# Designing a nanobody against a YopX domain protein

The target is a bacterial YopX protein domain-containing protein.

Target sequence: MNSFKQWFRLINNQKPVGFLKILDDNTQLFSKDNYAWSTQKITYEKAFHWSGIVDRNNYPLFENDIIALRLTSQPNPKKQYMIIFDETLQQFFLNDLNSDERLTLFAGKLPIINKQEITFIGVSI

Starting nanobody, numbered sequentially along the chain: QVQLVETGGGLVQPGGSLRLSCTASGFTISGDVLTWYRQAPGKQRELVAVISDKGDLTNYTDSVRGRFTISRDNTKNMVYLQMNSLKPEDTAVYYCNVDNSDSWGQGTQVTVSS

In silico complex, binder last:
């Protein structure tokens, strides 16, 4: 039990309202906090896919989340990216908020960013 | 013809260091995400490290984090893996590769043994 195939952040009226897990048997479980799960449905207009990664505090990161990174040895304050899910490719990307550049989120099973350097900033809605 | 050639492997004692090099020919690596993989005998090839096209993003598996450093020199068309504090469990053939490529070189053998 608790195996899942999909995990989403739910959006309604332009704000986050909760989360959805779809289990391997297609059971839908809803939560406001990612801790208490039930079959009680949460009304939503959009669902943002779980990216497959977590931040430095082990909180999950979803499609349209904005993150800040400190990766280089150079004096590089905060680079900010938005996590993008491309429905056609079924792949996640990082869009640099300061340029039009886009990078794959994963190389194979390894994210290109280290979770210890990821700070969650917010959700782009 | 796209080709990647790994060099720099060898026999080293535990706690020692090696620097692996990967030279690309037939293409320029400046637009590509590059990886290092390793394969121990009887095991599946596993991803070890990744570096972004500009070199400003890197990541590692937990087993090598803090000991290995991936880097690149786009002007020389090369990618590197500096391996420090080597352990016997690091013994493997090491391969570099372009992300999403099915084309593999011969690799370079690293053996960590007393």
């Amino acid at each position: 039990m608790n195996s899942f195939k999909q995990w989403f952040r739910l959006i309604n009226n332009q704000k986050p309202v909760g989360f959805l897990k779809i289990l391997d048997d297609n059971t839908q479980l809803f939560s406001k906090d990612n801790y208490a799960w039930s079959t009680q449905k949460i009304t939503y207009e959009k669902a943002f896919h779980w990216s497959g990664i977590v931040d430095r505090n082990n909180y999950p990161l979803f499609e349209n989340d904005i993150i800040a990174l400190r990766l280089t040895s150079q004096p590089n304050p905060k680079k900010q990216y938005m996590i993008i899910f491309d429905e056609t490719l079924q792949q996640f990307f990082l869009n640099d908020l300061n340029s039009d550049e886009r990078l794959t989120l994963f190389a194979g099973k390894l994210p290109i960013i280290n979770k210890q350097e990821i700070t969650f900033i917010g959700v782009s809605i | 013809q796209v080709q990647l050639v790994e060099t720099g492997g060898g026999l080293v004692q535990p706690g020692g260091s090696l620097r692996l090099s990967c030279t690309a020919s037939g293409f320029t690596i400046s637009g590509d995400v590059l990886t290092w993989y390793r394969q121990a005998p009887g095991k599946q090839r596993e991803l070890v490290a990744v570096i972004s096209d500009k070199g400003d993003l890197t990541n590692y598996t937990d087993s090598v984090r803090g000991r290995f450093t991936i880097s690149r020199d786009n002007t020389k068309n090369m990618v590197y893996l500096q391996m420090n504090s080597l352990k016997p469990e690091d013994t493997a053939v090491y391969y570099c590769n372009v992300d999403n490529s099915d084309s593999w070189g011969q690799g370079t053998q690293v053996t960590v043994s007393s």

All structures and binding changes here are computer predictions, not measurements.

Step 1. Two replacements are made in the binder, Thr28 to Ser in CDR1 and Asp99 to Tyr in CDR3. Computed binding goes down. Position 28 has no lasting target contact in either form. Asp99 rests against target Ala107, while tyrosine also reaches target Thr104 and hydrogen bonds to the Phe106 backbone. Binder Asp53 now lies near target Glu101, a possible source of repulsion, but this pair does not isolate the cause.

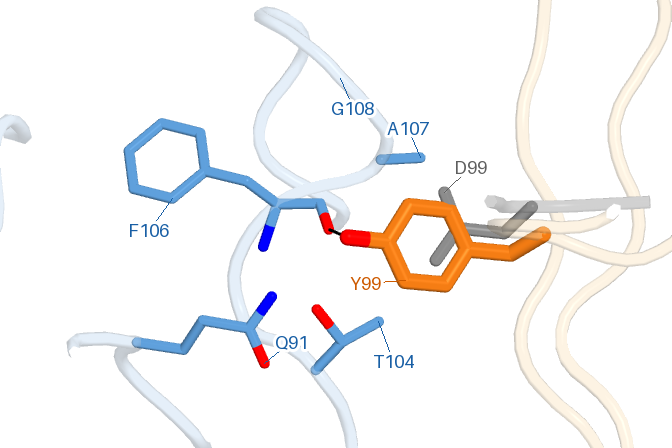
Asp99 to Tyr, with the old side chain gray, the new one orange and target residues, including Thr104, Phe106 and Ala107, blue. The close-ups each come from a single predicted structure, whose polar contacts are dashed; some don't hold up in repeat predictions, and the text doesn't count them.

Step 2. Binder Thr35 to Ala, in CDR1, is predicted to bind more weakly than the starting design. Threonine grazes target Ala107, and the shorter alanine loses that touch. So light a contact may matter, or threonine may support neighbouring binder residues.

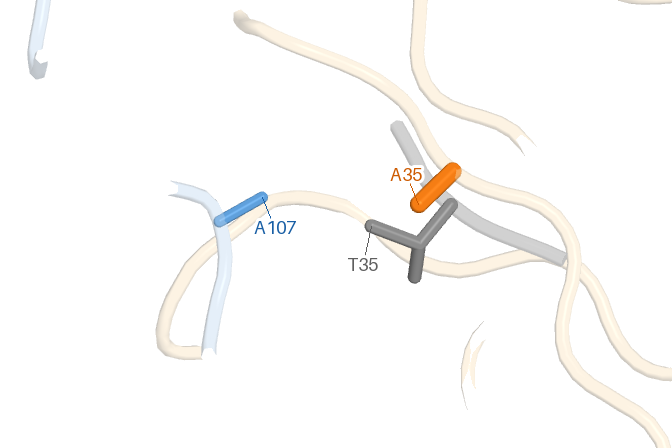
Thr35 to Ala beside target Ala107.

Step 3. In CDR2, binder Asp53 to Trp is combined with Lys54 to Tyr. The modelled interaction gets much weaker, and the binder can no longer be placed reliably. Asp53 had brushed target Leu103, and Lys54 had formed a salt bridge with target Glu101. Crowding by the rings or loss of the charge pair could be responsible.

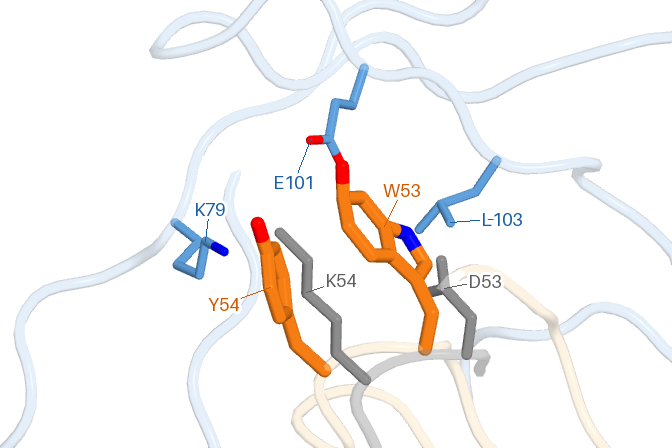
Asp53 to Trp and Lys54 to Tyr near target Lys79, Glu101 and Leu103.

Step 4. Binder Asn59 to Ser in CDR2, together with Asp99 to Met, is predicted to be very damaging and leaves the binding arrangement uncertain. Asn59 lies along the target loop from Leu110 to Asn114, hydrogen bonding to the backbone of Pro111 and Ile113. Serine is probably too short to do the same, although methionine, replacing the residue beside target Ala107, may also contribute.

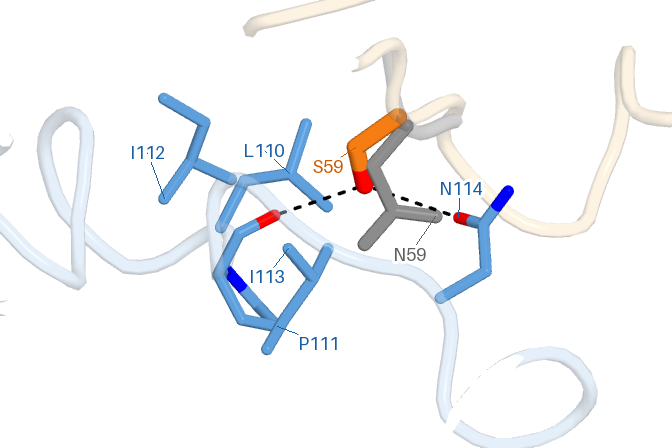
Asn59 to Ser beside target residues Leu110 to Asn114.

Step 5. Binder Asp53 to Asn and Thr58 to Gly, both in CDR2, are made together. This variant is predicted to bind more tightly. Asn53 keeps the light touch on target Leu103 and also grazes Glu101, where a neutral amide plausibly suits better than an acid. Thr58 only skimmed target Ile112 and Asn114, whereas Gly58 forms a backbone-to-backbone hydrogen bond with Ile112, perhaps because the chains can approach more closely. Neither replacement can be credited alone, and both carry forward in the current lead.

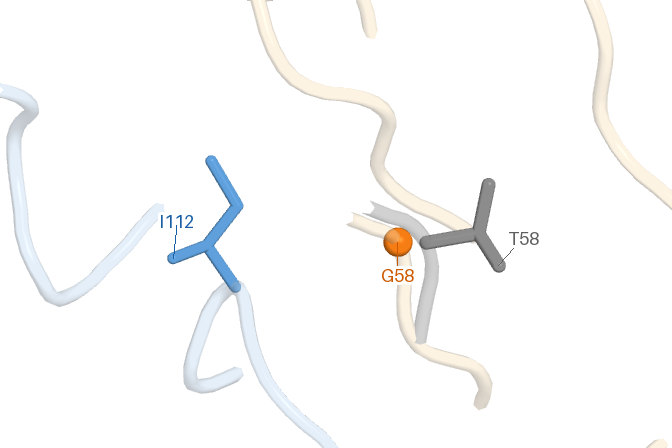
Thr58 to Gly beside target Ile112.

Step 6. With binder Asn59 to Phe, computed binding falls sharply below that of the current lead. The binder docks differently, and phenylalanine touches only target Ile112. A ring cannot supply the amide's hydrogen bonds to the target backbone, which suggests that this position needs precisely placed polar groups.

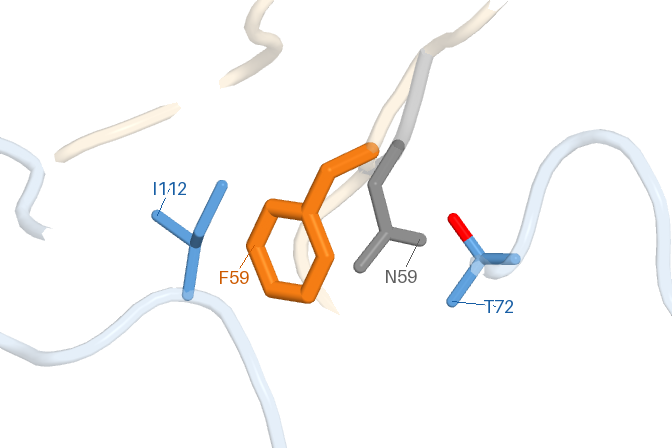
Asn59 to Phe near target Thr72 and Ile112, with the old binder overlaid on the new pose.

Step 7. Binder Asp56 to Ser in CDR2 is paired with Asp99 to Asn, and the modelled interaction gets weaker. The binder takes a different position. The salt bridge from Asp56 to target Lys79 gives way to hydrogen bonds between Ser56 and target Glu101, while residue 99 leaves target Ala107 for Leu89 and Gln91. Either replacement could drive this rearrangement.

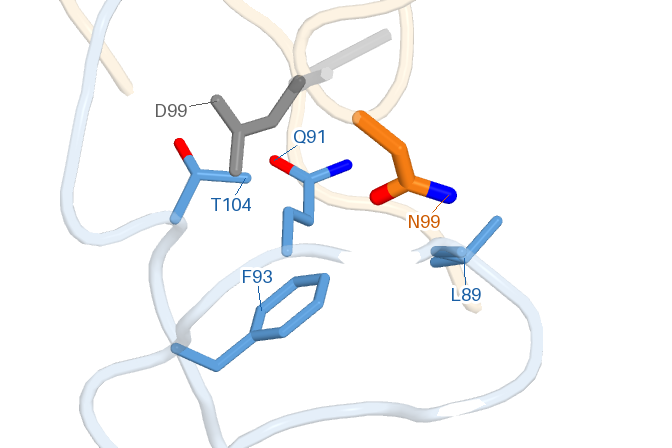
Asp99 to Asn near target Leu89 and Gln91, with the old binder overlaid on the new pose.

Step 8. Binder Asp99 to Tyr, this time alone, is predicted to be damaging. As in step 1, tyrosine keeps target Ala107, adds Thr104 and hydrogen bonds to the Phe106 backbone. These contacts do not explain the loss, but they show that touching more of the target need not improve a design.

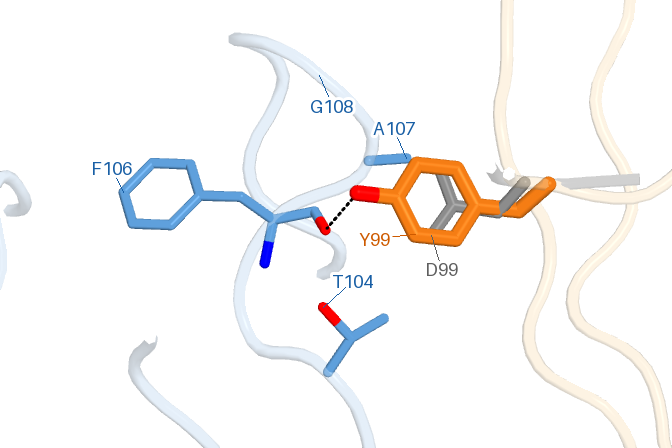
Asp99 to Tyr beside target Thr104, Phe106 and Ala107.

Step 9. Binder Thr35 to Ser is predicted to bind more weakly than the current lead. Serine keeps the hydroxyl but, like alanine, loses the faint contact with target Ala107. Together, the two variants suggest that threonine's branched shape is what counts.

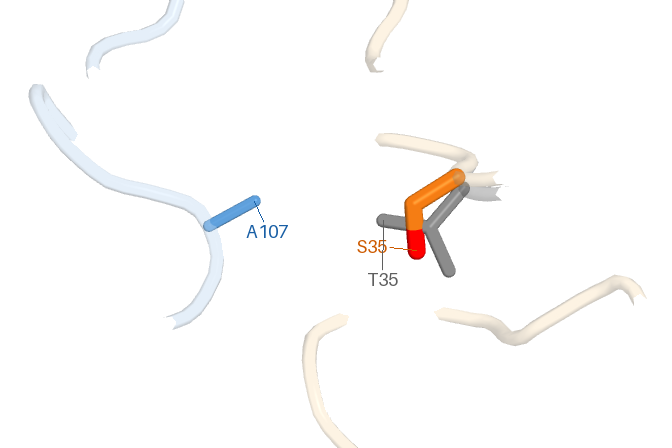
Thr35 to Ser beside target Ala107.

Step 10. In CDR2, binder Asn53 to Tyr accompanies Leu57 to Phe. Computed binding drops steeply, and no dependable complex emerges. In the current lead, Asn53 skims target Glu101 and Leu103, and Leu57 sits against target Leu69, Tyr81 and Ile113. The rings may be too bulky for these spaces, though their effects cannot be separated.

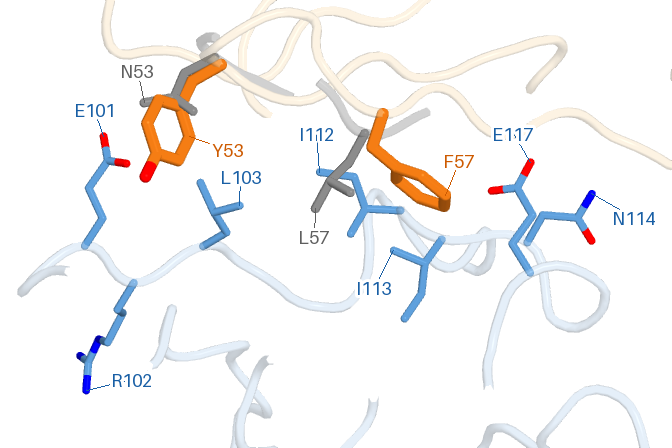
Asn53 to Tyr and Leu57 to Phe near target Glu101, Leu103 and Ile113, with the variant overlaid on the earlier design's pose.

Step 11. Binder Lys54 to Ile is predicted to be advantageous. Lysine paired with target Glu101, whereas isoleucine settles against target Leu69, Tyr81, Leu103 and Ile113. Covering this hydrophobic patch apparently outweighs the salt bridge. The binder also shifts, so that its Leu57 leaves target Leu69 and Ile113 and its Ser52 hydrogen bonds to the target Ile112 backbone. Binder Asp56 trades target Lys79 for contact with Leu71 and a hydrogen bond to the Thr72 backbone. This variant becomes the current lead.

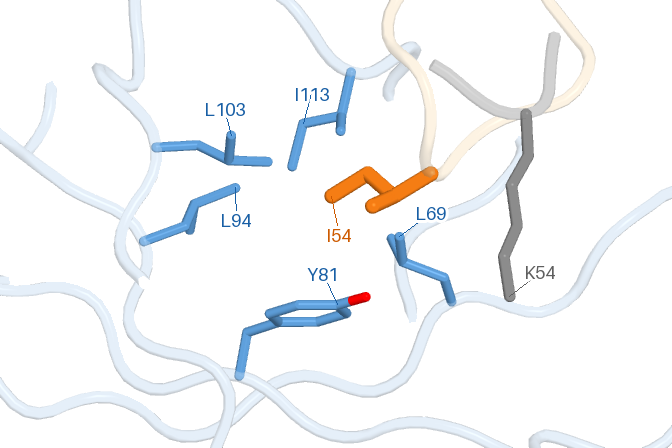
Lys54 to Ile among target Leu69, Tyr81, Leu94, Leu103 and Ile113, with the old binder overlaid on the new pose.

Step 12. For binder Val50 to Tyr, in CDR2, the modelled interaction gets far weaker, with no trustworthy placement on the target. Valine nestles against target Ala107, Leu110 and Ile112. That nonpolar space probably cannot hold a long aromatic side chain.

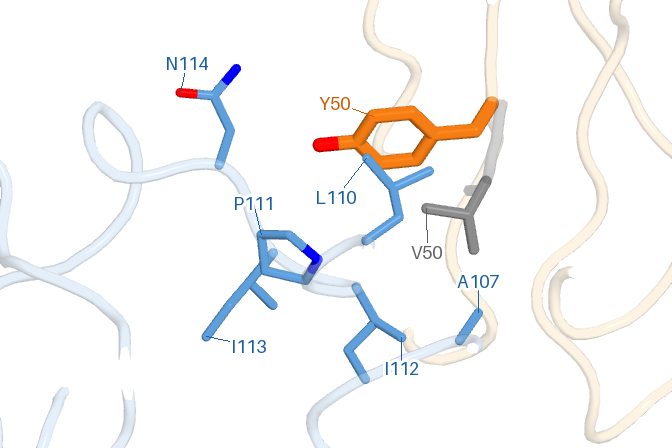
Val50 to Tyr beside target Ala107, Leu110 and Ile112.

Step 13. Binder Gly55 to Glu and Leu57 to Arg, both in CDR2, give a variant predicted to bind much more weakly. Gly55 only brushed target Leu71 and Glu117, while glutamate presses on Leu71 and hydrogen bonds to Thr72. Leu57 lay against target Asn114 and Glu117, while arginine forms a salt bridge with Glu117 and bonds to the Arg70 backbone. However, binder Ser52, Ile54 and Asp56 lose their respective contacts with target Ile112, Ile113 and Leu71. The new polar contacts seem to cost the loop its fit.

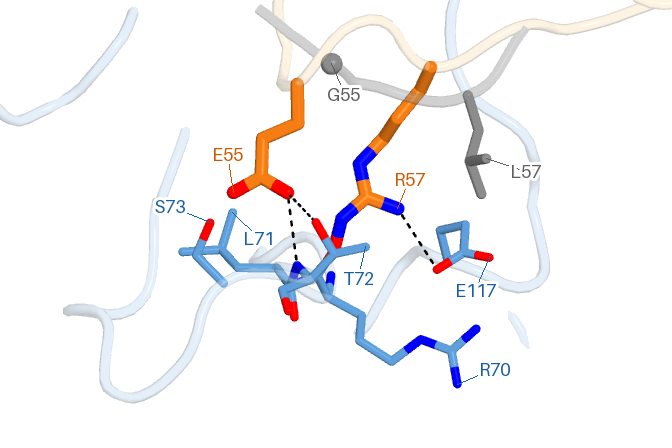
Gly55 to Glu and Leu57 to Arg near target Arg70, Leu71, Thr72 and Glu117, with the old binder overlaid on the new pose.

Step 14. Binder Leu57 to Phe is combined with Asn59 to Asp. The pair is predicted to be severely damaging, and the docking becomes unreliable. Asn59 had hydrogen bonded to target Asn114 and the backbone of Pro111 and Ile113. Aspartate has a similar shape but cannot donate hydrogen bonds from its side chain. Phenylalanine may also fit poorly where leucine met target Asn114 and Glu117.

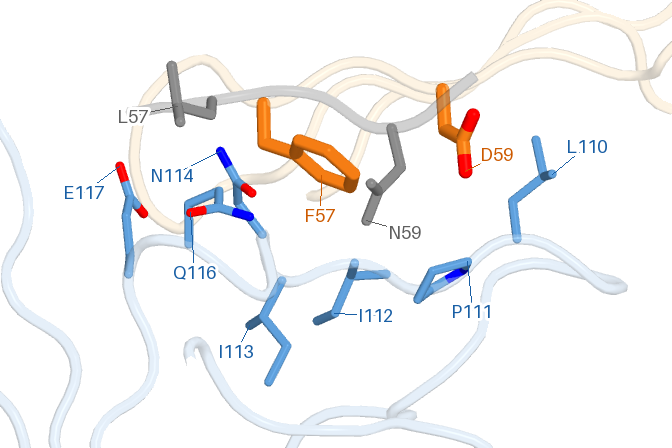
Leu57 to Phe and Asn59 to Asp near target Pro111, Ile113, Asn114 and Glu117.

Step 15. After binder Gly55 to Val and Asp56 to Asn, computed binding goes down greatly. Valine adds contact with target Ile113 and Glu117. Asn56 keeps its backbone bond to Glu117 and removes the nearby like charge, but loses aspartate's contact with target Leu71 and hydrogen bonds to Thr72 and Ser73. Those bonds may be worth more than the relief from repulsion, or valine may distort the loop.

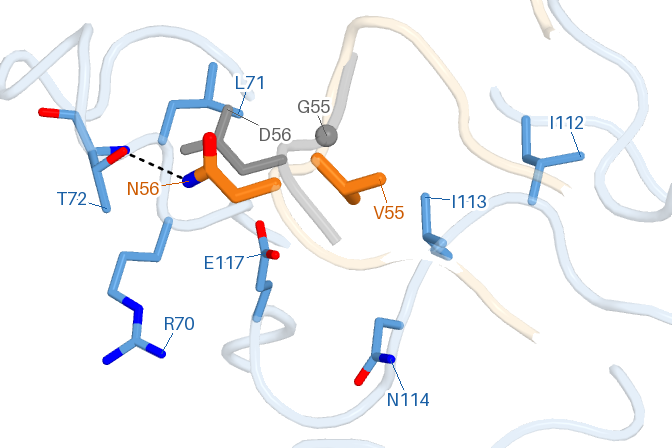
Gly55 to Val and Asp56 to Asn near target Leu71, Thr72, Ile113 and Glu117.

Step 16. Binder Val33 to Trp in CDR1 is paired with Leu57 to Ile, and the modelled interaction weakens greatly. Valine touched target Ile112, whereas tryptophan meets Ala107. Residue 57 exchanges target Asn114 for Leu71 and still touches Glu117, but without its backbone hydrogen bond. Binder Ser52 and Asp56 also lose hydrogen bonds to target Ile112 and Glu117, respectively. Either the added bulk or the altered branching could unsettle CDR2.

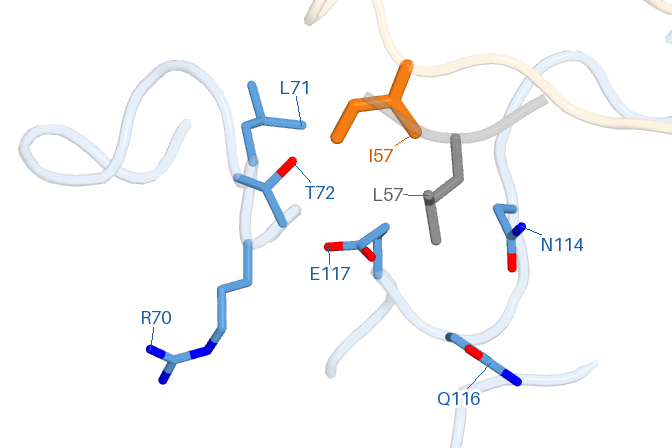
Leu57 to Ile near target Leu71, Asn114 and Glu117.

The best design is the lead from step 11, carrying Asp53 to Asn, Lys54 to Ile and Thr58 to Gly. It is predicted to bind far more tightly than the starting nanobody, with a confidently modelled interface.

Final sequence: QVQLVETGGGLVQPGGSLRLSCTASGFTISGDVLTWYRQAPGKQRELVAVISNIGDLGNYTDSVRGRFTISRDNTKNMVYLQMNSLKPEDTAVYYCNVDNSDSWGQGTQVTVSS

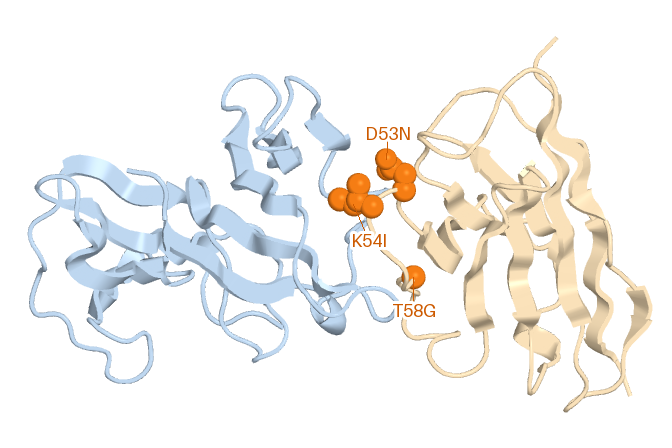
The final complex, with the target pale blue, the binder pale orange and side chains that differ from the start as orange spheres.

The predictions favor a binder whose CDR2 combines hydrophobic fit with hydrogen bonds to the target backbone. Isoleucine at binder position 54 covers target Leu69, Tyr81, Leu103 and Ile113. Aliphatic Val33, Leu47 and Val50 on the binder meet the surface formed by target Ala107, Leu110 and Ile112. Binder Ser52, Gly58 and Asn59 hydrogen bond along target Pro111 to Asn114, while binder Asp56 engages target Thr72 and Ser73, and binder Leu57 rests against target Asn114 and Glu117.

The predictions also favor keeping binder Thr35 and Asp99, with neutral Asn53 supported only alongside Gly58. They argue against aromatic replacements at binder positions 50, 59 and 99 and, from paired changes only, against rings at 33, 53 and 57 or a larger residue at 55. New contacts that displace the existing CDR2 fit are best avoided.